# A minibinder against the beta-glucosidase BoGH3A

The starting design is a 67-residue minibinder with three helices, set against beta-glucosidase BoGH3A from an unclassified Prevotella, possibly just one domain of the enzyme.

Target: MSYTTFVYSDLQFSKQKIRADENCVVSCTIRNSGSRSGDEVVQLYIRDELASVSRPMMELKGFQRVNLQAGESKKIEFGITPEMLSMLNEQMQRVVEPGTFRIMIGASANDIRLRGIIEIL

Starting design: SSGLSWDEKAKLFLKLVEKSNFSDSLKKHLREFIKKLSKPNTVVSLKFPTYEDQEKFIKLFNYVFKQ

The two are predicted to dock like this:
Amino acid sequence: MSYTTFVYSDLQFSKQKIRADENCVVSCTIRNSGSRSGDEVVQLYIRDELASVSRPMMELKGFQRVNLQAGESKKIEFGITPEMLSMLNEQMQRVVEPGTFRIMIGASANDIRLRGIIEIL
Amino acid sequence: SSGLSWDEKAKLFLKLVEKSNFSDSLKKHLREFIKKLSKPNTVVSLKFPTYEDQEKFIKLFNYVFKQ
Repeated sequence: MSYTTFVYSDLQFSKQKIRADENCVVSCTIRNSGSRSGDEVVQLYIRDELASVSRPMMELKGFQRVNLQAGESKKIEFGITPEMLSMLNEQMQRVVEPGTFRIMIGASANDIRLRGIIEIL
Repeated sequence: SSGLSWDEKAKLFLKLVEKSNFSDSLKKHLREFIKKLSKPNTVVSLKFPTYEDQEKFIKLFNYVFKQ
């Protein structure tokens, strides 16, 4: 549908060092830098930095569709929840382990525009 | 033509999902996903049972919406 361009900027976190049971919010600004209105489907990916020893795994966690007129900007937010960060431990329980998580926002898996880190204490 | 409408893309995506080898449970979630995503300015989450499912979804979604 869209024949315009989008610029991603102003990545912000409500908190970057959080307990395993806390939510936080990541936000950014999307601008339509082209001359036509269009849709962008913004995607949120999360990677556990510790789990990447043998192969980095990016998990697609969220989507937000924005429709922007030419020159229009919009601030968007994604909630980051314990469920999104959880993994199964050896006792088959879903837990969030301490560690570093990379938070990535982009237009696709191969087009990451903003990168940040949160730490689970 | 140069572009399908959002609704036409959504219908194409669902047609391809129904023909896919995704589980029935995942197909149900993908129907709800598209319904929610079709409302502008909404935040939608997905959870994939396997990384293989995620990779198939990404290819399918990009085929319909990003190309």

All structures and outcomes here come from comparing computed models, and none is measured.

The binder lies across the target's strands. Its Trp6 and Leu37 rest on target Val41 and Arg65, and the loop after helix 2 pairs with the target's backbone at Phe63 and Arg65. Helix 3 covers target Leu60 and reaches Glu40.

Each trial mutates the incumbent, the best binder so far, and is judged against it.

## Helix 2 and its surroundings

Q: Would L4S with L37R count as affinity maturation?

A: No, predicted affinity erodes sharply. Binder Leu4 has no lasting contact, but Leu37 sits on target Val41 and Arg65. The variant finds no reliable pose, perhaps because a positive charge arrives beside that arginine.

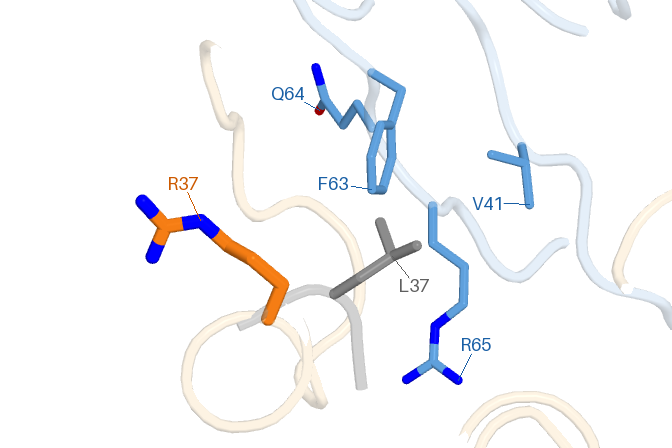
L37R near target Val41, Phe63 and Arg65, with the old side chain gray, the new one orange and target residues blue. These views use one predicted model apiece and draw its polar contacts as dashes; the text counts only contacts that most of the models share.

Q: Suppose L37F is swapped in. Is that an upgrade?

A: No, a large predicted downgrade. The ring keeps leucine's partners and adds target Phe63, but binder Trp6 leaves target Val41 and binder Lys66 loses its salt bridge to target Glu40. The extra bulk may shift the binder's seating.

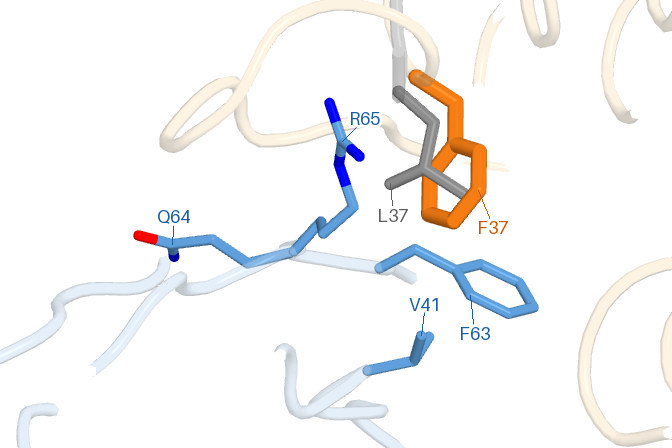
L37F with target Val41, Phe63 and Arg65.

Q: How would L37N with V43W change the interaction?

A: It is expected to weaken greatly. Polar Asn37 trades target Val41 and Arg65 for Phe63. In the binder's loop, Trp43 keeps target Phe78 but exchanges Gln64 for Gly62 and Met84. Either mutation could be responsible.

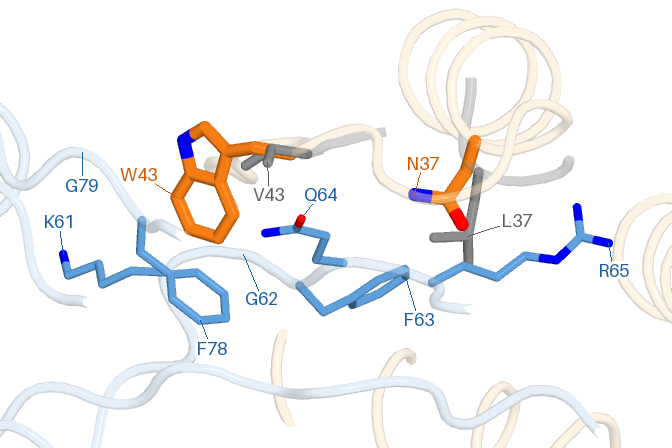
V43W and L37N with target Gly62, Phe63, Arg65 and Phe78.

## Helix 3 and the loops

Q: How does the G3Y, F48V, F61V variant fare against the incumbent?

A: Worse, in the model. The binder's new Tyr3 settles against the target's own Tyr3, but loop residue 48 lets go of target Leu60, and residue 61 in helix 3 moves from target Val41 to Phe63. Valines probably lack the reach of the rings they replace.

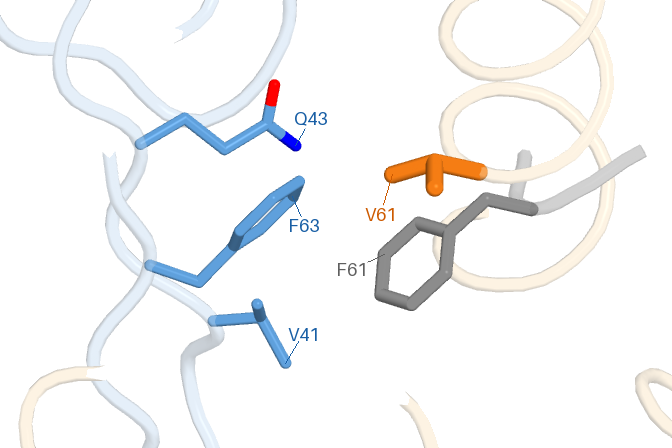
F61V with target Val41, Gln43 and Phe63.

Q: Would K47Q, F61V and K66F together mature affinity?

A: No, computed affinity falls steeply. Loop residue 47 sheds a positive charge near target Arg94, and Val61 again shifts to target Phe63. Phe66 lies on target Ala107, Ser108 and Asp111, giving up lysine's salt bridge and hydrogen bonds. The blame cannot be divided.

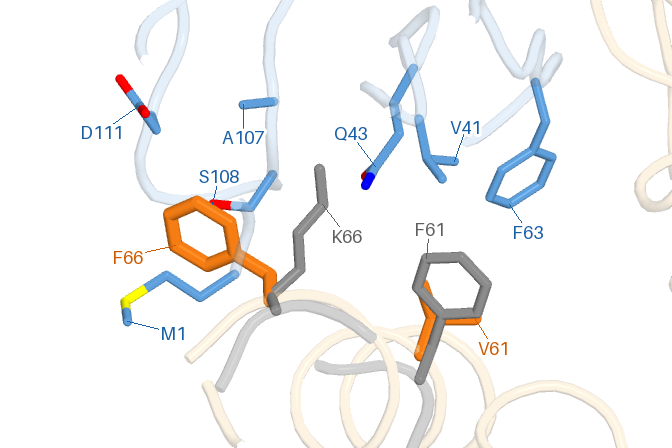
K66F and F61V with target Val41, Phe63, Ala107 and Asp111.

Q: Would swapping in L46Y and F61L be an upgrade?

A: More of a wash, by prediction. Loop residue 46 comes off target Phe63 and Leu61 only grazes target Val41. Binder Leu37 moves from that valine onto target Phe63 and Gln64, which may compensate.

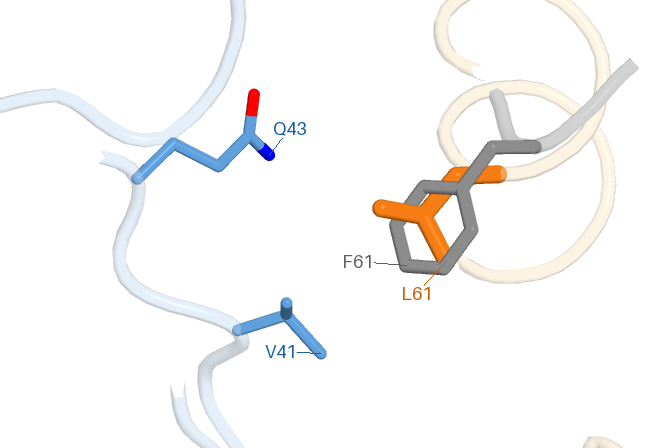
F61L with target Val41 and Gln43.

Q: How would S2K change the interaction?

A: It likely stays the same in the model. Ser2, at the binder's tip, only brushes target Tyr3, and lysine finds no regular partner.

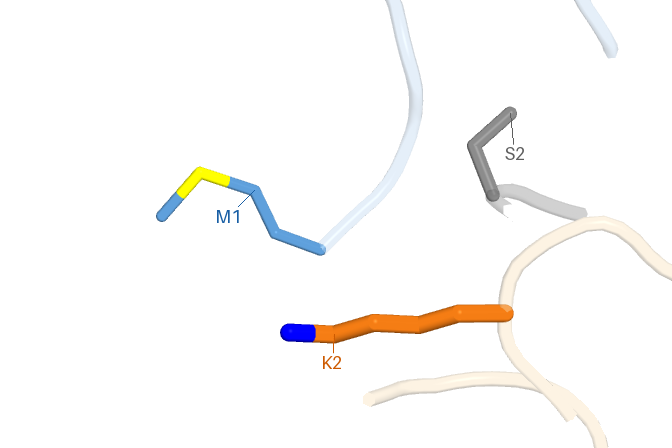
S2K near target Met1, with the old binder laid onto the new pose.

Q: How do S2K, S45P and I58E fare together?

A: About equally with the incumbent, as modelled. Binder Lys2 makes a backbone hydrogen bond to target Tyr3, and loop residue 45 stays marginal. In helix 3, residue 58 exchanges nonpolar contact with target Leu60 for a hydrogen bond to Tyr45, possibly an even trade.

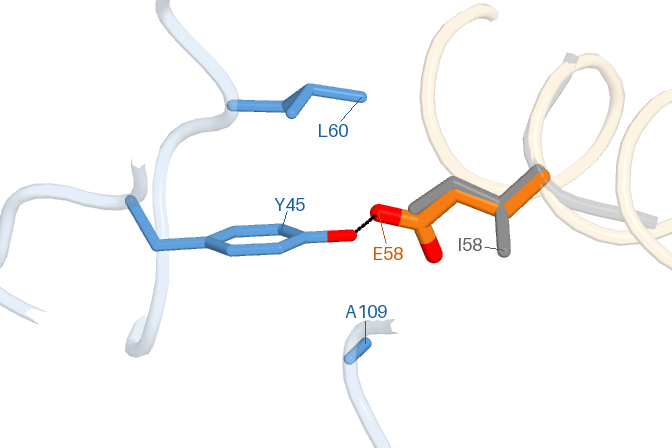
I58E with target Tyr45, Leu60 and Ala109.

Q: Would P40D, F48M and Q54L be a maturing combination?

A: No, predicted affinity erodes. Loop residue 40, previously peripheral, forms salt bridges with target Arg65 and Lys74, though near the like-charged Asp39. Binder residues 48 and 54 both release target Leu60, and leucine cannot make Gln54's hydrogen bonds. Those losses plausibly outweigh the gain.

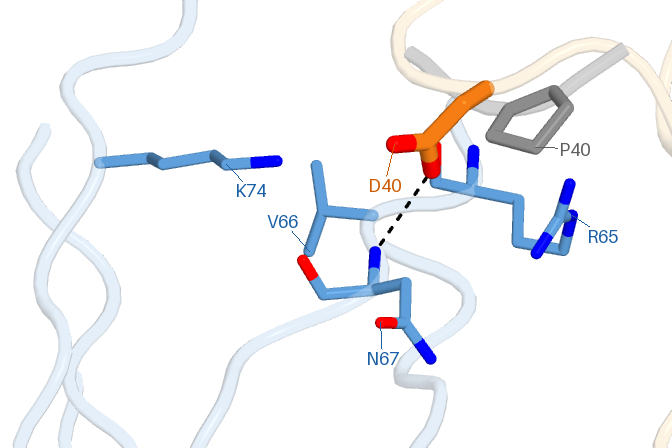
P40D with target Arg65, Asn67 and Lys74.

Q: Suppose Q54T goes in. Is that an upgrade?

A: No, a severe predicted downgrade. Binder Gln54 extends from helix 3 to hydrogen-bond with the backbone of target Met58 and Leu60. With threonine, no dependable pose emerges. It is polar too, but probably too short.

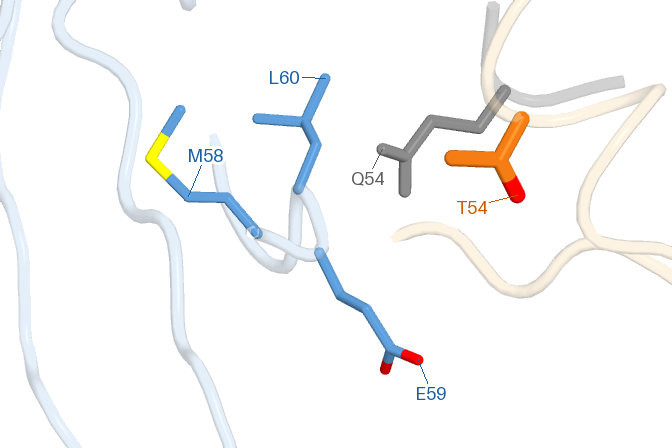
Q54T with target Met58, Glu59 and Leu60.

## The central loop and its flanking helices

Q: How would S2K, T42L and Q67N change the interaction?

A: They are predicted to strengthen it, and all three carry forward. Binder Lys2 has no settled contact, Leu42 skims target Phe63 through Arg65 as threonine did, and terminal Asn67 just reaches target Met1. These contacts do not explain the gain.

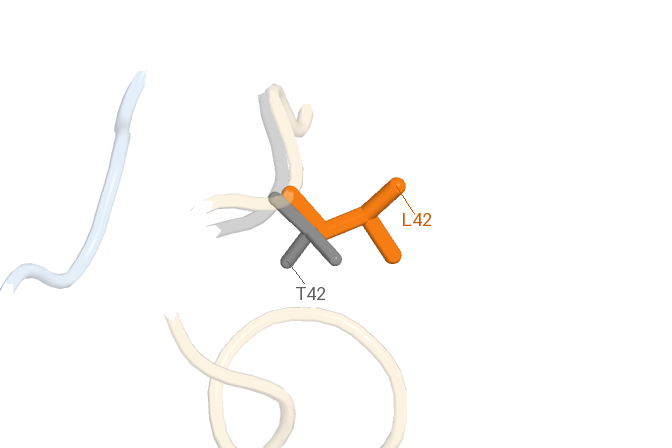
T42L, with no target residue close enough to be drawn.

Q: How does L37N alone fare against the new incumbent?

A: Far worse, in the prediction. The binder loses its well-defined pose, suggesting that a small polar side chain cannot replace leucine against target Val41 and Arg65.

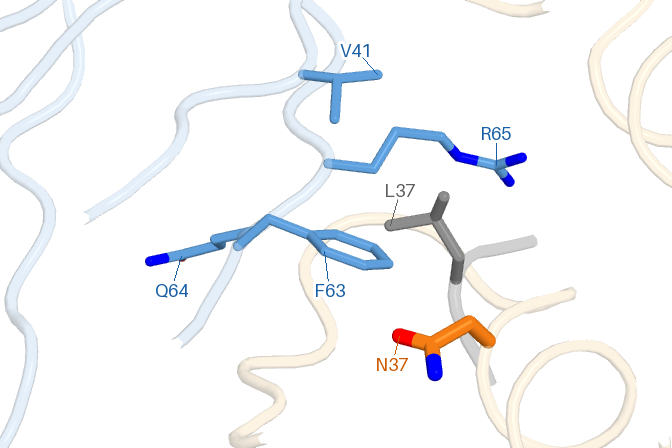
L37N with target Val41, Phe63 and Arg65.

Q: Would L42F with Q54L mature affinity?

A: No, expected affinity drops heavily, and no trustworthy pose remains. Binder Leu42 has only glancing contacts, so the likelier cause is removing Gln54's hydrogen bonds to the target's backbone.

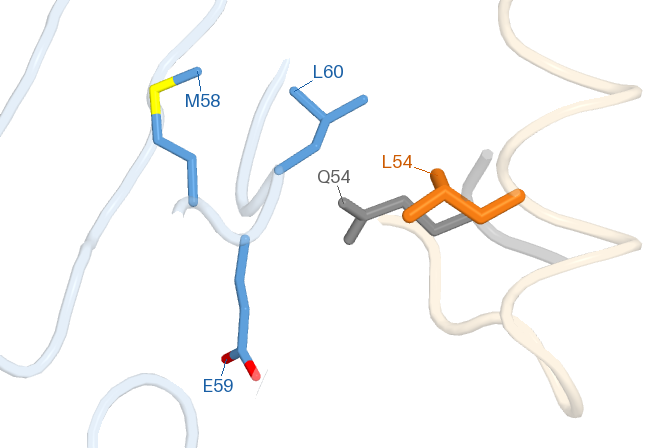
Q54L with target Met58, Glu59 and Leu60.

Q: Is swapping in N41G an upgrade?

A: Yes, a predicted upgrade, and it joins the incumbent. Glycine gives up contact with target Lys74 but keeps the backbone hydrogen bond to Arg65. Binder Pro40 now rests on that arginine, and Leu37 adds target Phe63 and Gln64. Glycine's flexibility may let the loop sit closer.

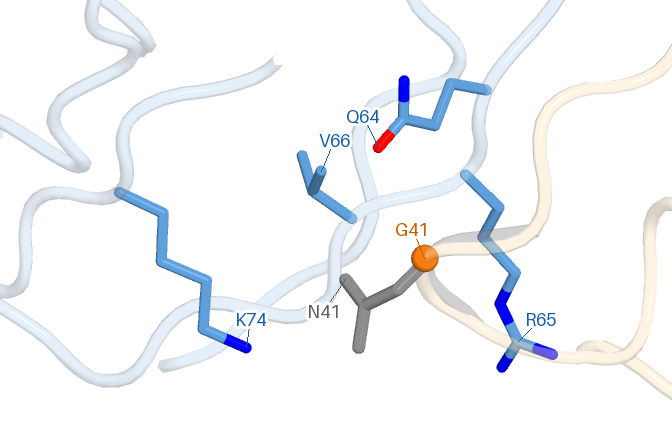
N41G with target Gln64, Arg65 and Lys74.

## Helix 3 and the strand-facing surface

Q: How would I58E with K66R change the interaction?

A: It is predicted to strengthen, and both are kept. Binder Glu58 leaves target Leu60 and Ala109 to hydrogen-bond with Tyr45. Residue 66 drops its bonds to target Glu40, Val41 and Ala107 for a salt bridge with Asp111, despite the nearby positive Arg113. Neither mutation can be credited alone.

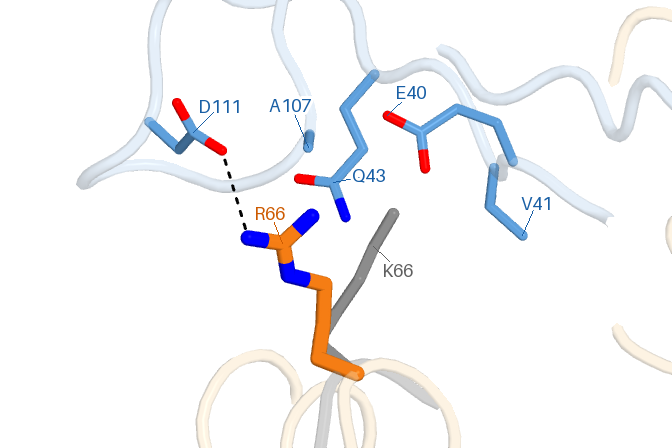
K66R with target Glu40, Val41, Ala107 and Asp111.

Q: How does R66L fare?

A: About equally, as computed. Leucine merely brushes target Ala107 and Ser108. Losing the Asp111 salt bridge may be offset by relieving repulsion from target Arg113.

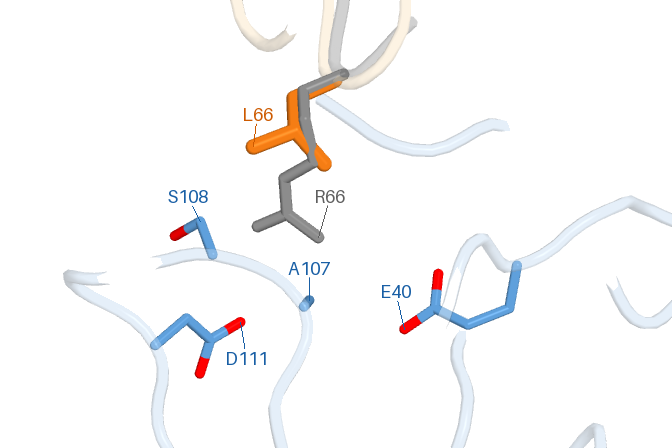
R66L with target Ala107, Ser108 and Asp111.

Q: Would G41K be affinity-maturing?

A: No, modelled affinity declines. The backbone bond to target Arg65 survives, but binder Pro40 lifts off that residue. As with asparagine, a side chain here may hinder the loop's fit, and this one adds positive charge near target Arg65 and Lys74.

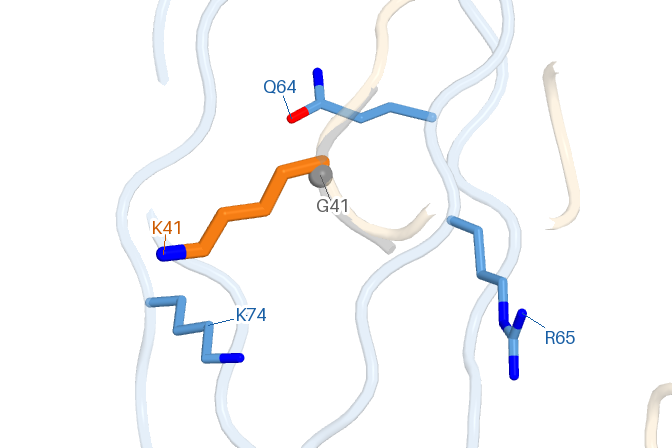
G41K with target Gln64, Arg65 and Lys74.

Q: Suppose L37I, Q54L and R66K go in together. Is that an upgrade?

A: No, a large predicted downgrade. Binder Lys66 recovers its original bonds, but Ile37 retains only target Phe63. Leu54 shifts to target Lys61 without glutamine's hydrogen bonds, and binder Phe48 and Phe57 leave target Leu60. Earlier trials make positions 37 and 54 the main suspects.

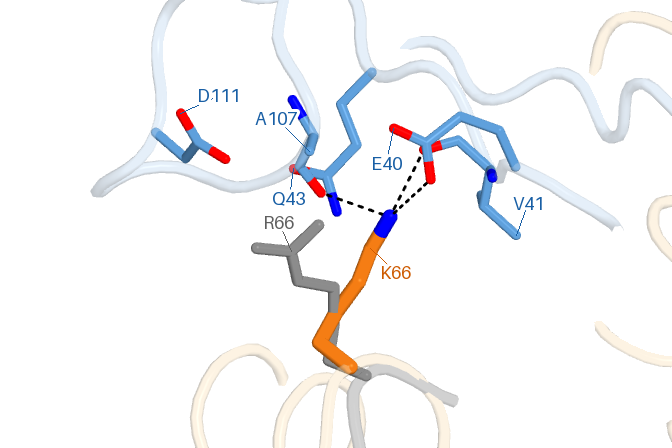
R66K with target Glu40, Val41, Ala107 and Asp111.

Q: How would L46I change the interaction?

A: The model expects essentially no change, so Leu46 stays. Both side chains lie against target Phe63, which seems to accept either shape.

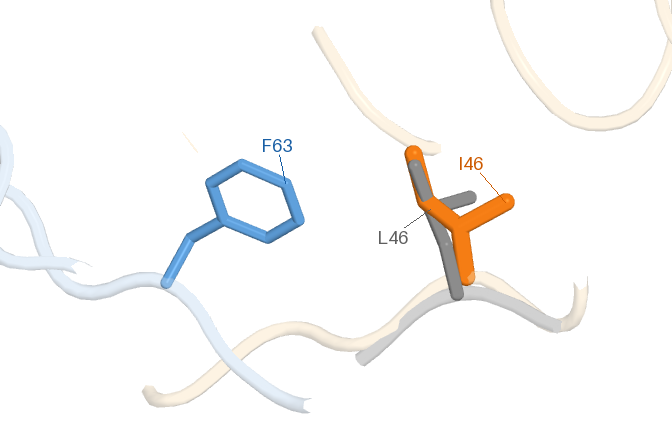
L46I with target Phe63.

## The interface as a whole

The best design carries S2K, N41G, T42L, I58E, K66R and Q67N. It is predicted to bind far better than the start, with a confidently modelled interface.

Final design: SKGLSWDEKAKLFLKLVEKSNFSDSLKKHLREFIKKLSKPGLVVSLKFPTYEDQEKFEKLFNYVFRN

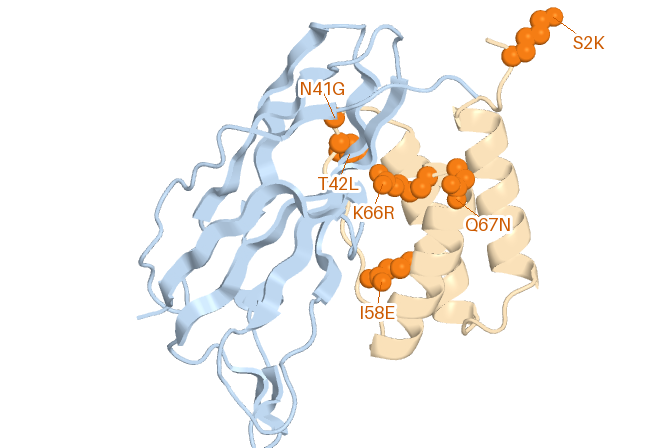
The final complex, with the target pale blue, the binder pale orange and side chains that differ from the start as orange spheres.

The predictions favor leucine at binder position 37, against target Val41, Phe63 and Arg65, and glutamine at 54, bonding to the backbone of target Met58 and Leu60. Every variant altering either does worse. They also favor glycine at 41, in a loop paired with the target's strand.

Around these, binder Trp6, Phe33, Phe48, Phe57 and Phe61 supply aromatic cover for target Val41, Leu60 and Phe63, though Phe48 and Phe61 are changed only in combinations and the others never. Position 46 accepts leucine or isoleucine. Glu58 and Arg66 help as a pair, yet leucine serves about as well at 66.

The models argue against bulkier or polar residues at 37, shorter or nonpolar ones at 54, lysine at 41, and combinations that pull the binder off target Leu60.